# Substitutions in a minibinder against a Flavobacterium DUF4252 domain-containing protein

Target, the DUF4252 domain-containing protein: MKTVWILLIVCNFSFGQLKVNYYKVQNKFGKTITDKTFVQKKLISDSETAYFSFSKKDSLLLDVSFTKTVGYLDTQFEELRNEFIGNFEPTKVKQWENLVGYYDEKKNIMIIKTFADYTRMKLTEIAFFTSNESIKGFLPLFDENFH

Starting binder, 80 residues: SVEEELKKIIEDFIEVMKRLLEEGEDDEVVLKLYQEYKAQLMKVAKKHGVPVPEYMVELQRAYNEVLAEYGERIAELEAQ

Predicted complex (target, then binder):
């Protein structure tokens, strides 16, 4: 058994699909990524935009958000979820007027869905967070003391 | 109104962030500014007992858009 090799693989295992190299993102969504900022914008179509946030330390993708003016179908959401985070078992779910938040405490992954209005029939924005900064900023909103 | 106060915080953030980037401030300084404005939104929310998740999303969207736009300008200038 190559114990050292196994330990190195285990130590390098990242959480979810979001912890992937930005080259995988480029292959999927095309080149627009620069080394000048934490955040890259990609115009996927006339009606769809994505933002990719990377770690400057190791170039791993930490957060991604998608906006589509015509809205996402449930199957489109599930495709994006599977692509970027894979298995997801939320332990906290919170609903607001036109948002729904999901937090998986064990994986430390958060999903924020933004709808066009309070009916929640048209999903217009999806955010997948694995960065501590994003999750820390939103996590207090799941506190029941906010209503 | 609470809504007017929250919108003003976001507008002020955008103005200050753009100014700092134009002055050549480091991305880490801008990130600290963003974190401070998130805390300000949360403080207003707690003071009035009003959830602010939509305004938190709006603030993050503004941060991402301004930062990405600035990076595109720099990349374009360097490609010339």
């Amino acid at each position: 058994m190559k114990t050292v090799w196994i330990l190195l693989i285990v130590c390098n295992f990242s959480f979810g699909q979001l912890k992937v190299n930005y080259y995988k993102v480029q292959n999927k969504f095309g080149k627009t990524i620069t080394d000048k900022t934490f955040v890259q914008k990609k115009l996927i179509s006339d009606s769809e935009t994505a933002y990719f946030s990377f770690s400057k330390k190791d170039s791993l993708l930490l957060d991604v958000s998608f906006t589509k003016t015509v809205g996402y179908l449930d199957t489109q959401f599930e495709e994006l979820r599977n692509e970027f985070i894979g298995n997801f078992e939320p332990t906290k779910v919170k609903q607001w007027e036109n948002l729904v938040g999901y937090y998986d405490e064990k994986k430390n992954i958060m999903i924020i869905k933004t709808f066009a209005d309070y009916t929640r029939m048209k999903l217009t924005e999806i955010a997948f967070f694995t960065s501590n900064e994003s999750i820390k900023g939103f996590l207090p909103l799941f506190d029941e003391n906010f209503h | 109104s609470v809504e007017e106060e929250l919108k003003k915080i976001i507008e002020d953030f955008i103005e200050v962030m753009k100014r700092l980037l134009e002055e050549g401030e480091d991305d880490e300084v801008v990130l600290k500014l963003y974190q401070e404005y998130k805390a300000q939104l949360m403080k207003v929310a707690k003071k009035h007992g009003v959830p602010v998740p939509e305004y938190m999303v709006e603030l993050q969207r503004a941060y991402n858009e301004v930062l990405a736009e600035y990076g595109e300008r720099i990349a374009e200038l360097e490609a010339q």

The binder met the target mainly through its second and third helices. One part of the site was hydrophobic, comprising target W96, L99, F138, P140, L141 and F146. Further along, binder helix 3 crossed strands bearing target V39, Y51, E125 and F129, while target F38 and K56 lay against the start of helix 2. All structures and outcomes were computed predictions, not laboratory measurements. Each step modified the current lead, the best design up to that point, and was compared with it.

Step 1. V50→S + V57→N + Q60→N altered helix 3 and the preceding loop. V50 had grazed target F146 and H147, V57 had rested on target L99 and F138, and Q60 had contacted target F129 and hydrogen-bonded to target S134. The variant ranked about level and was not kept. N57 preserved the packing and added a hydrogen bond to target T114, whereas S50 and N60 made little contact. Gains and losses may have cancelled.

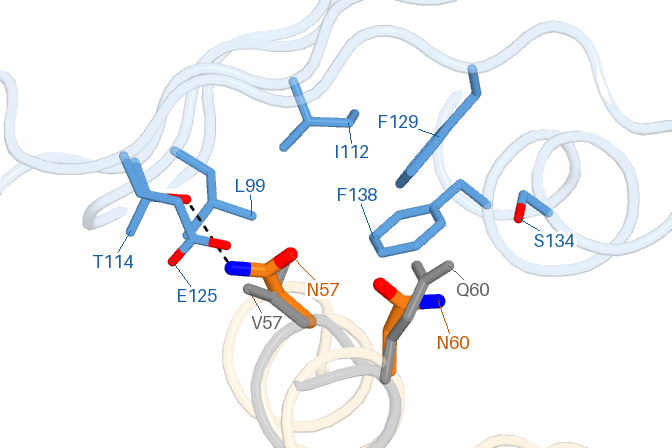
V57→N and Q60→N near target L99, T114, F129 and F138, with old side chains gray, new ones orange and target residues blue. Throughout, dashed lines are the polar contacts of just the one model drawn; the discussion ignores those that don't recur across predictions.

Step 2. In D27→L + V57→A + I74→L, the aspartate had touched target F38 and formed a salt bridge with target K56, the valine had met target L99 and F138, and the isoleucine had lain against target K36. The combination was computed to be unfavorable. The binder could not be placed reliably, so its new contacts were unknown. Removal of the charge at 27 or of nonpolar surface at 57 may have contributed.

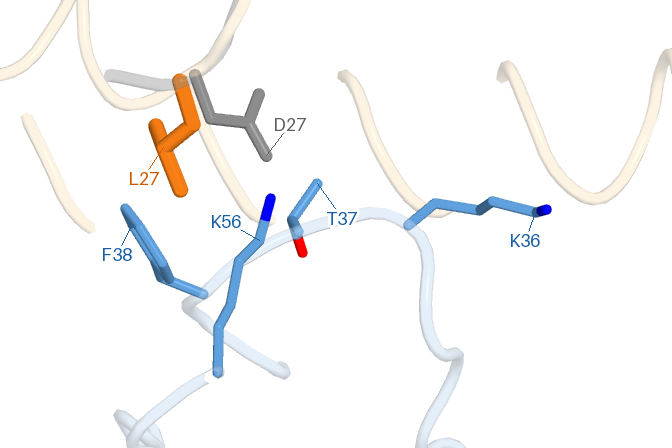
D27→L, overlaid on the earlier pose, beside target K36, T37, F38 and K56.

Step 3. Y63→I replaced a helix 3 tyrosine that only brushed target F38 and V39. The variant ranked far lower, and no dependable binding geometry emerged. Such light contacts did not explain so large an effect. The aromatic ring may have supported the binder's own packing, or the β-branched isoleucine may have suited the helix poorly.

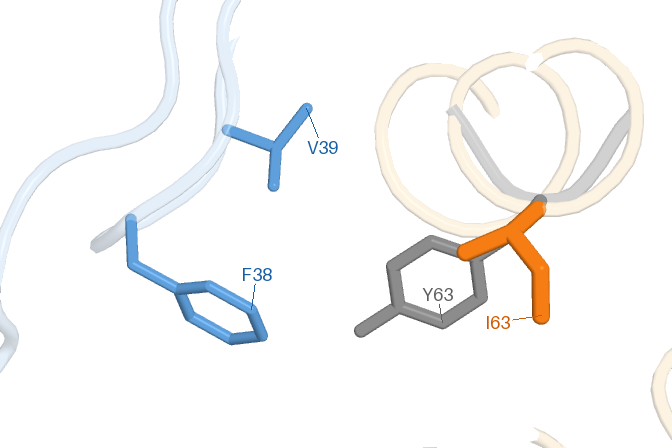
Y63→I beside target F38 and V39.

Step 4. M56→I exchanged a helix 3 methionine that lay against target G137 and F138. The variant was expected to be a weaker binder. I56 reached target F138 but not G137, and binder K46 lost its packing against target F146. A side chain branched close to the backbone probably adapted less well than flexible methionine to the nearby target helix.

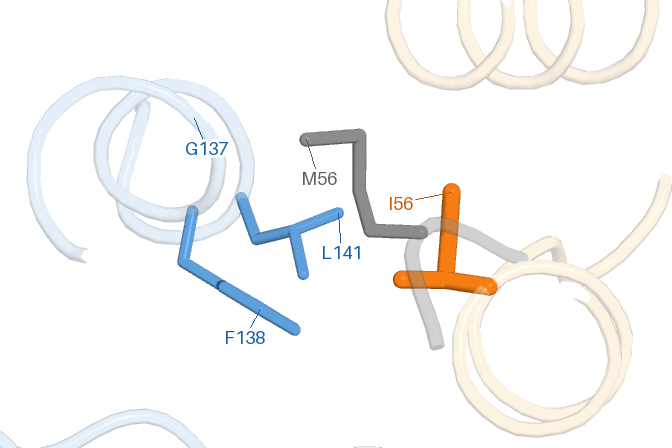
M56→I with target G137, F138 and L141.

Step 5. P53→A changed the proline at the start of helix 3, which had rested on target W96. The substitution was computed to be strongly favorable, and the variant became the current lead. A53 still touched target W96, while binder A45 lost contact with target F146, so the contacts offered no clear explanation. A compact residue without proline's backbone constraint may have let the helix settle better.

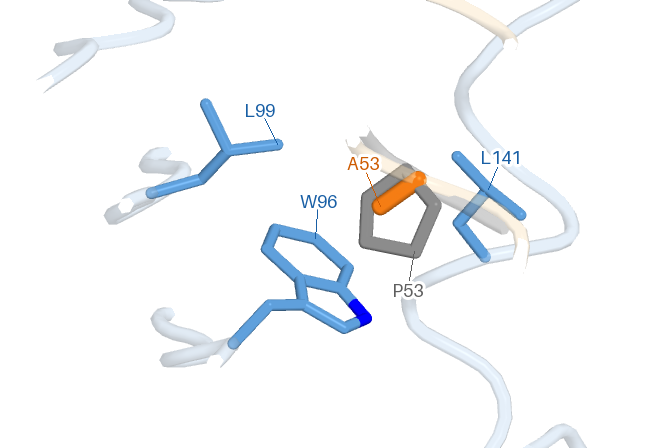
P53→A among target W96, L99 and L141.

Step 6. L31→I + L67→E replaced two leucines. L31 had only skimmed target E133, whereas L67 had packed against target T37, F38 and V39, with a backbone hydrogen bond to that threonine. The pair ranked lower. I31 had no persistent partner, and E67 retained only target V39. A carboxylate was probably a poor match for this largely nonpolar patch, although its effect was not isolated.

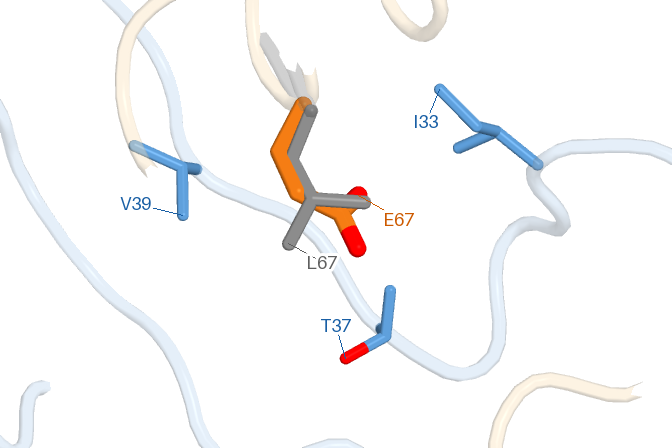
L67→E near target I33, T37 and V39, with the earlier binder overlaid on the new pose.

Step 7. Y34→R + K38→F + M56→A spanned helices 2 and 3. Y34 had lacked a stable target contact, K38 had grazed target E133 and G137, and M56 had by then rested on target F138 and L141. The variant ranked higher and was carried forward. Binder F38 covered target G137 and F138, A56 kept contact with target F138, and R34 lightly touched target D63, E133 and S134. Glycine leaves room on a helix for a partner's bulky group, and the new ring may have used that room as residue 56 shrank. No single substitution could be credited.

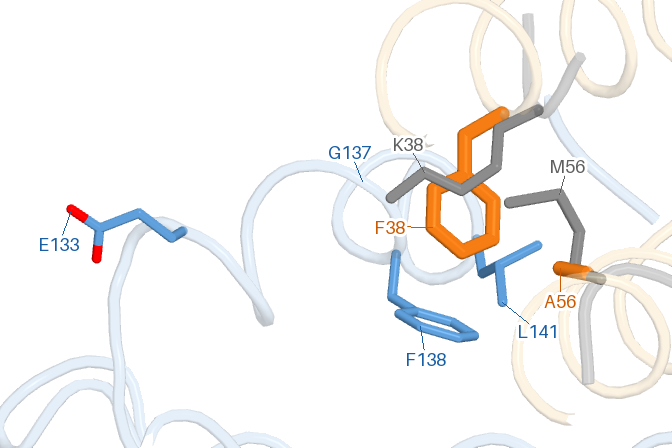
K38→F and M56→A against target E133, G137, F138 and L141.

Step 8. F38→Y added a hydroxyl to the binder ring lying on target G137 and F138. It was computed to be neutral, and phenylalanine was retained. Y38 made the same contacts, although the salt bridge from binder D27 to target K56 disappeared. The hydroxyl apparently added little to the nonpolar packing.

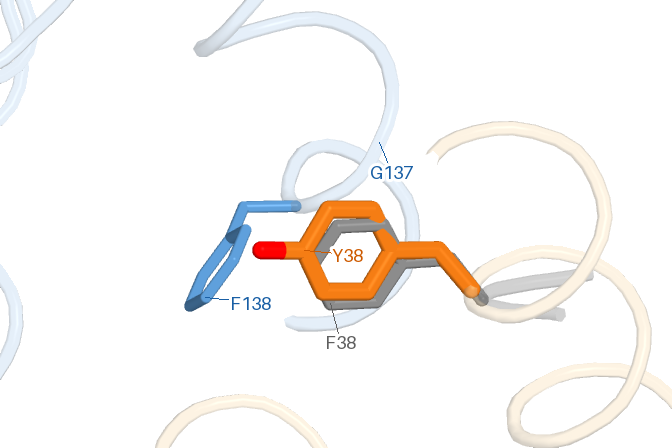
Binder F38→Y beside target G137 and F138.

Step 9. E65→A + E78→W removed two acidic residues from helix 3, the first in marginal contact with target Y51 and the second salt-bridged to target K36. Weaker binding was predicted. A65 remained marginal and W78 found no steady partner. Binder G71 and I74 also lost their contacts with target T34 and K36, respectively, suggesting that the charge pair had helped hold this end of the helix against the target loop.

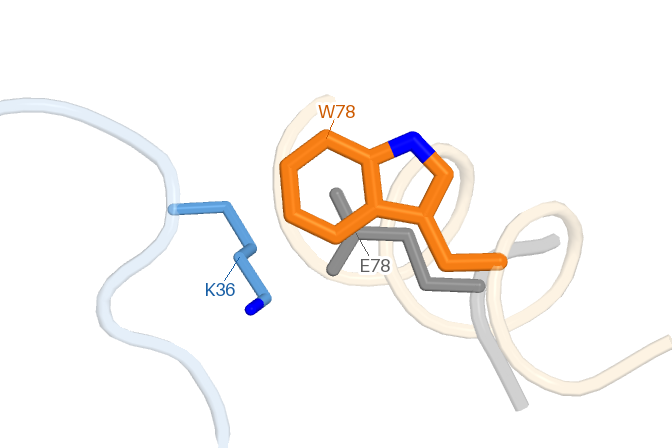
E78→W beside target K36.

Step 10. F38→I put an aliphatic side chain in place of the binder ring on target G137 and F138. The ranking was essentially unchanged, and the current lead stood. I38 reached both residues. Elsewhere, binder R34 gained a hydrogen bond to target S134, while binder N64 lost target V39. Aromaticity thus seemed dispensable at position 38.

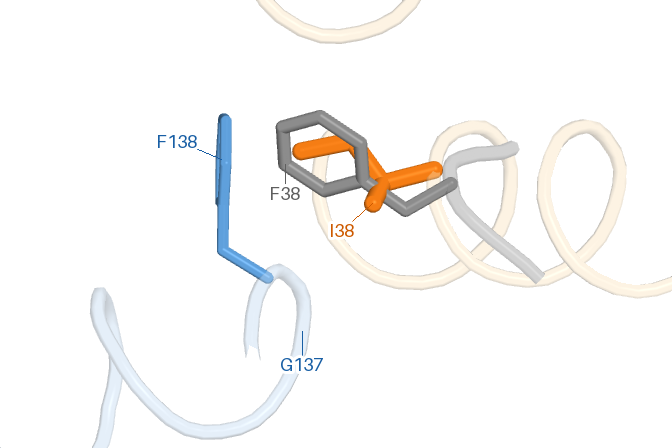
Binder F38→I with target G137 and F138.

Step 11. A53→S + E54→K altered the first turn of helix 3. A53 had contacted target W96 and L141, and E54 had lain on target L99, near the like charge of target E97. The pair was computed to be strongly unfavorable. S53 no longer reached target L141, and K54 scarcely touched target L99 and formed no salt bridge. Lost packing and a hydroxyl in hydrophobic surroundings may have outweighed any relief of charge repulsion.

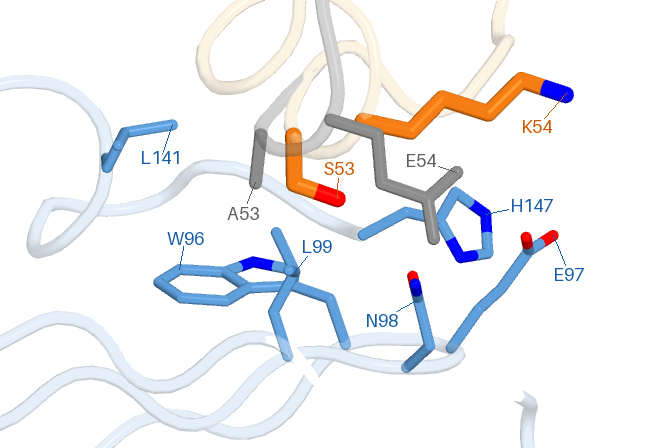
A53→S and E54→K near target W96, E97, L99 and L141.

Step 12. D27→S + Q35→E + A53→P included a return to the original proline. D27 had engaged target F38 and K56, Q35 had touched target K136 and hydrogen-bonded to the target backbone at E133 and G137, and A53 had met target W96 and L141. The variant ranked much lower. S27 only grazed target K56, E35 exchanged the backbone bonds for a salt bridge with target K136, and P53 added target L99. Step 5 made proline a likely contributor, though the lost polar contacts may also have mattered.

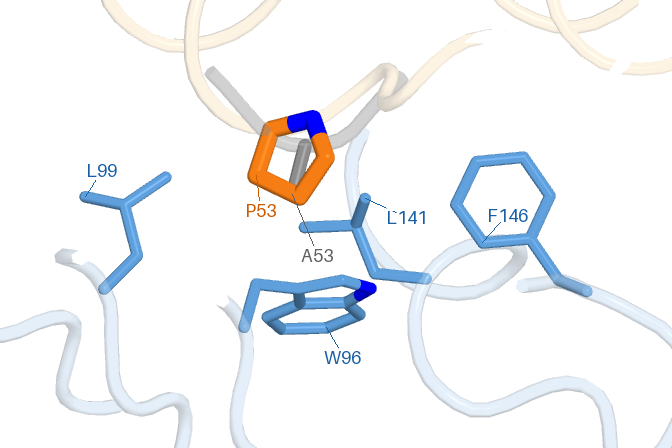
A53→P among target W96, L99, L141 and F146.

Step 13. In R34→Y + E65→D + A68→M, the arginine had lightly touched target D63, E133 and S134, the glutamate had brushed target Y51, and the alanine had packed against target K41 and Y51. The result was expected to be a much weaker binder. Y34 made no lasting contact, D65 hydrogen-bonded to target Y51, and M68 kept alanine's partners. Binder Q35 and G49 lost hydrogen bonds to target E133 and H147, respectively, hinting at a wider shift in fit that could not be assigned to one substitution.

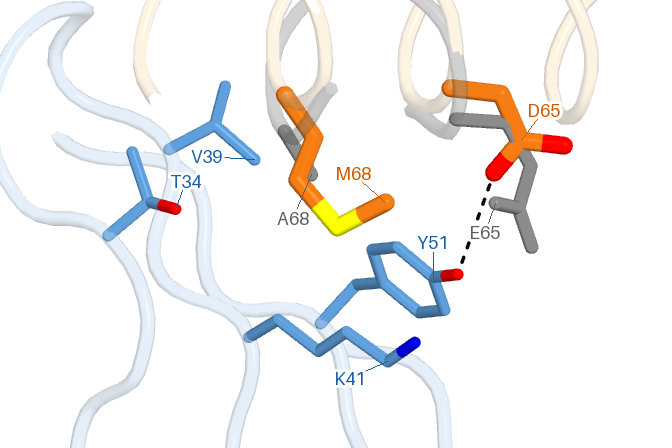
E65→D and A68→M near target V39, K41 and Y51.

Step 14. L31→Y + F38→M changed helix 2, where L31 had touched target F38 and the binder's own F38 had covered target G137 and F138. The variant ranked about the same and was set aside. Y31 lay against target L62 and E133 instead, and M38 preserved the ring's contacts. This again suggested that several sizeable hydrophobic residues could serve at position 38.

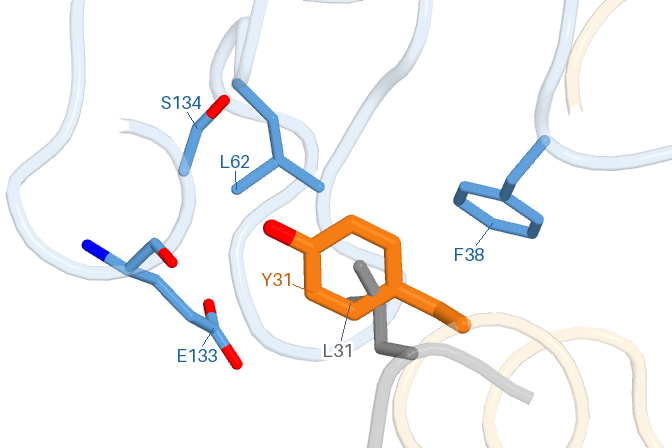
L31→Y with target F38, L62, E133 and S134.

Step 15. A53→T enlarged the residue facing target W96 and L141. The substitution was computed to be highly unfavorable, even though T53 kept both contacts and also reached target L99. Touching more of the target did not mean fitting it better. Together with the proline and serine variants, this suggested a position suited to a small, nonpolar, helix-favoring residue.

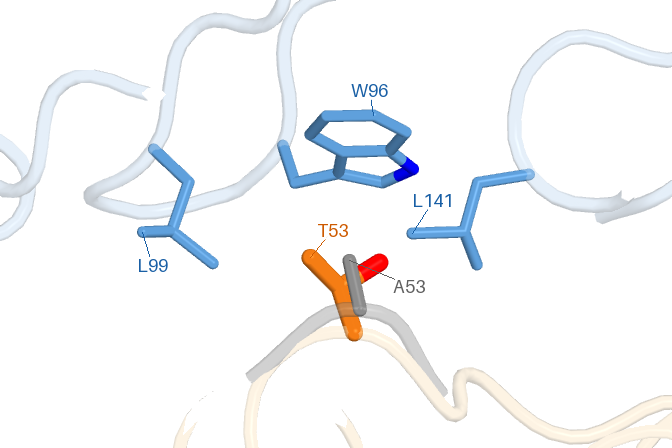
A53→T among target W96, L99 and L141.

Step 16. N64→K + L67→V modified the middle of helix 3. N64 had rested on target V39 and Y51, and L67 on target F38 and V39, with a backbone hydrogen bond to target T37. The variant was expected to be a stronger binder and became the current lead. K64 kept the packing and added a hydrogen bond to target S65 and a salt bridge with target E125. V67 kept the nonpolar contacts without the backbone bond, and binder L21 and V30 closed onto target F38. Lysine's long chain plausibly carried its charge across the nonpolar surface to the acid, but neither substitution was tested alone.

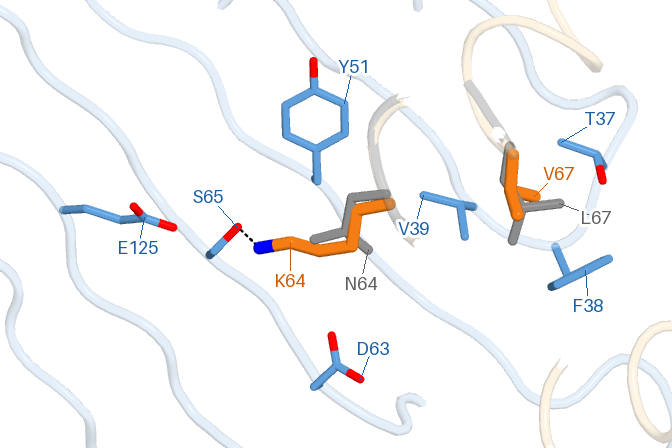
N64→K and L67→V near target F38, V39, Y51, S65 and E125.

Step 17. D26→W + R34→Y + F38→S affected helix 2 and the loop before it. D26 had paired with target K56, R34 had by then paired with target D63 and hydrogen-bonded to the target backbone at E133, and binder F38 had covered target G137 and F138. The variant ranked far lower and could not be positioned with confidence. Removing complementary charges together with a hydrophobic contact was the likely cause, though their shares were unresolved.

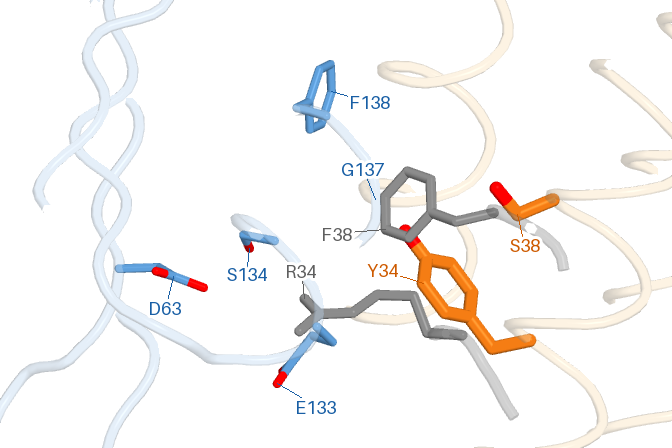
Binder R34→Y and F38→S with target D63, E133, G137 and F138.

The best design overall came from step 16. It carried Y34→R + K38→F + P53→A + M56→A + N64→K + L67→V, ranked far higher than the starting binder, and had a confidently predicted interface.

Final binder: SVEEELKKIIEDFIEVMKRLLEEGEDDEVVLKLRQEYFAQLMKVAKKHGVPVAEYAVELQRAYKEVVAEYGERIAELEAQ

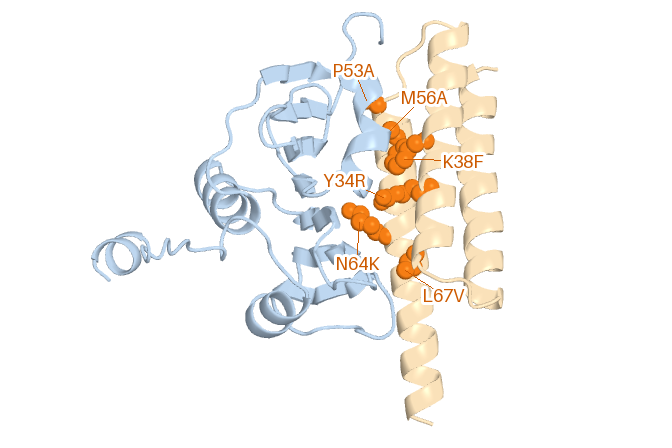
The final complex, with the target pale blue, the binder pale orange and side chains that differ from the start as orange spheres.

At the target's hydrophobic patch, the predictions favored closely fitting nonpolar residues. The clearest preference was for alanine at binder position 53, against target W96 and L141. Binder position 38 accepted phenylalanine, tyrosine, isoleucine or methionine over target G137 and F138, each alongside alanine at 56. Near target F38 and V39, tyrosine was preferred to isoleucine at binder position 63, and the higher-ranked designs had leucine or valine at 67.

Around this packing, the predictions favored designs with complementary charges: binder K64 and R61 with target E125, binder R34 with target D63, binder D26 with target K56, and binder E78 with target K36. Binder Q35 added hydrogen bonds to the target backbone. These polar preferences were less certain, since they rested on combined substitutions or on modelled contacts alone. The clearest choices to avoid in the binder were proline or threonine at 53 and isoleucine at 56 or 63. Serine at 38 or 53, glutamate at 67 and tryptophan at 78 were also disfavored, but were tested only in combination.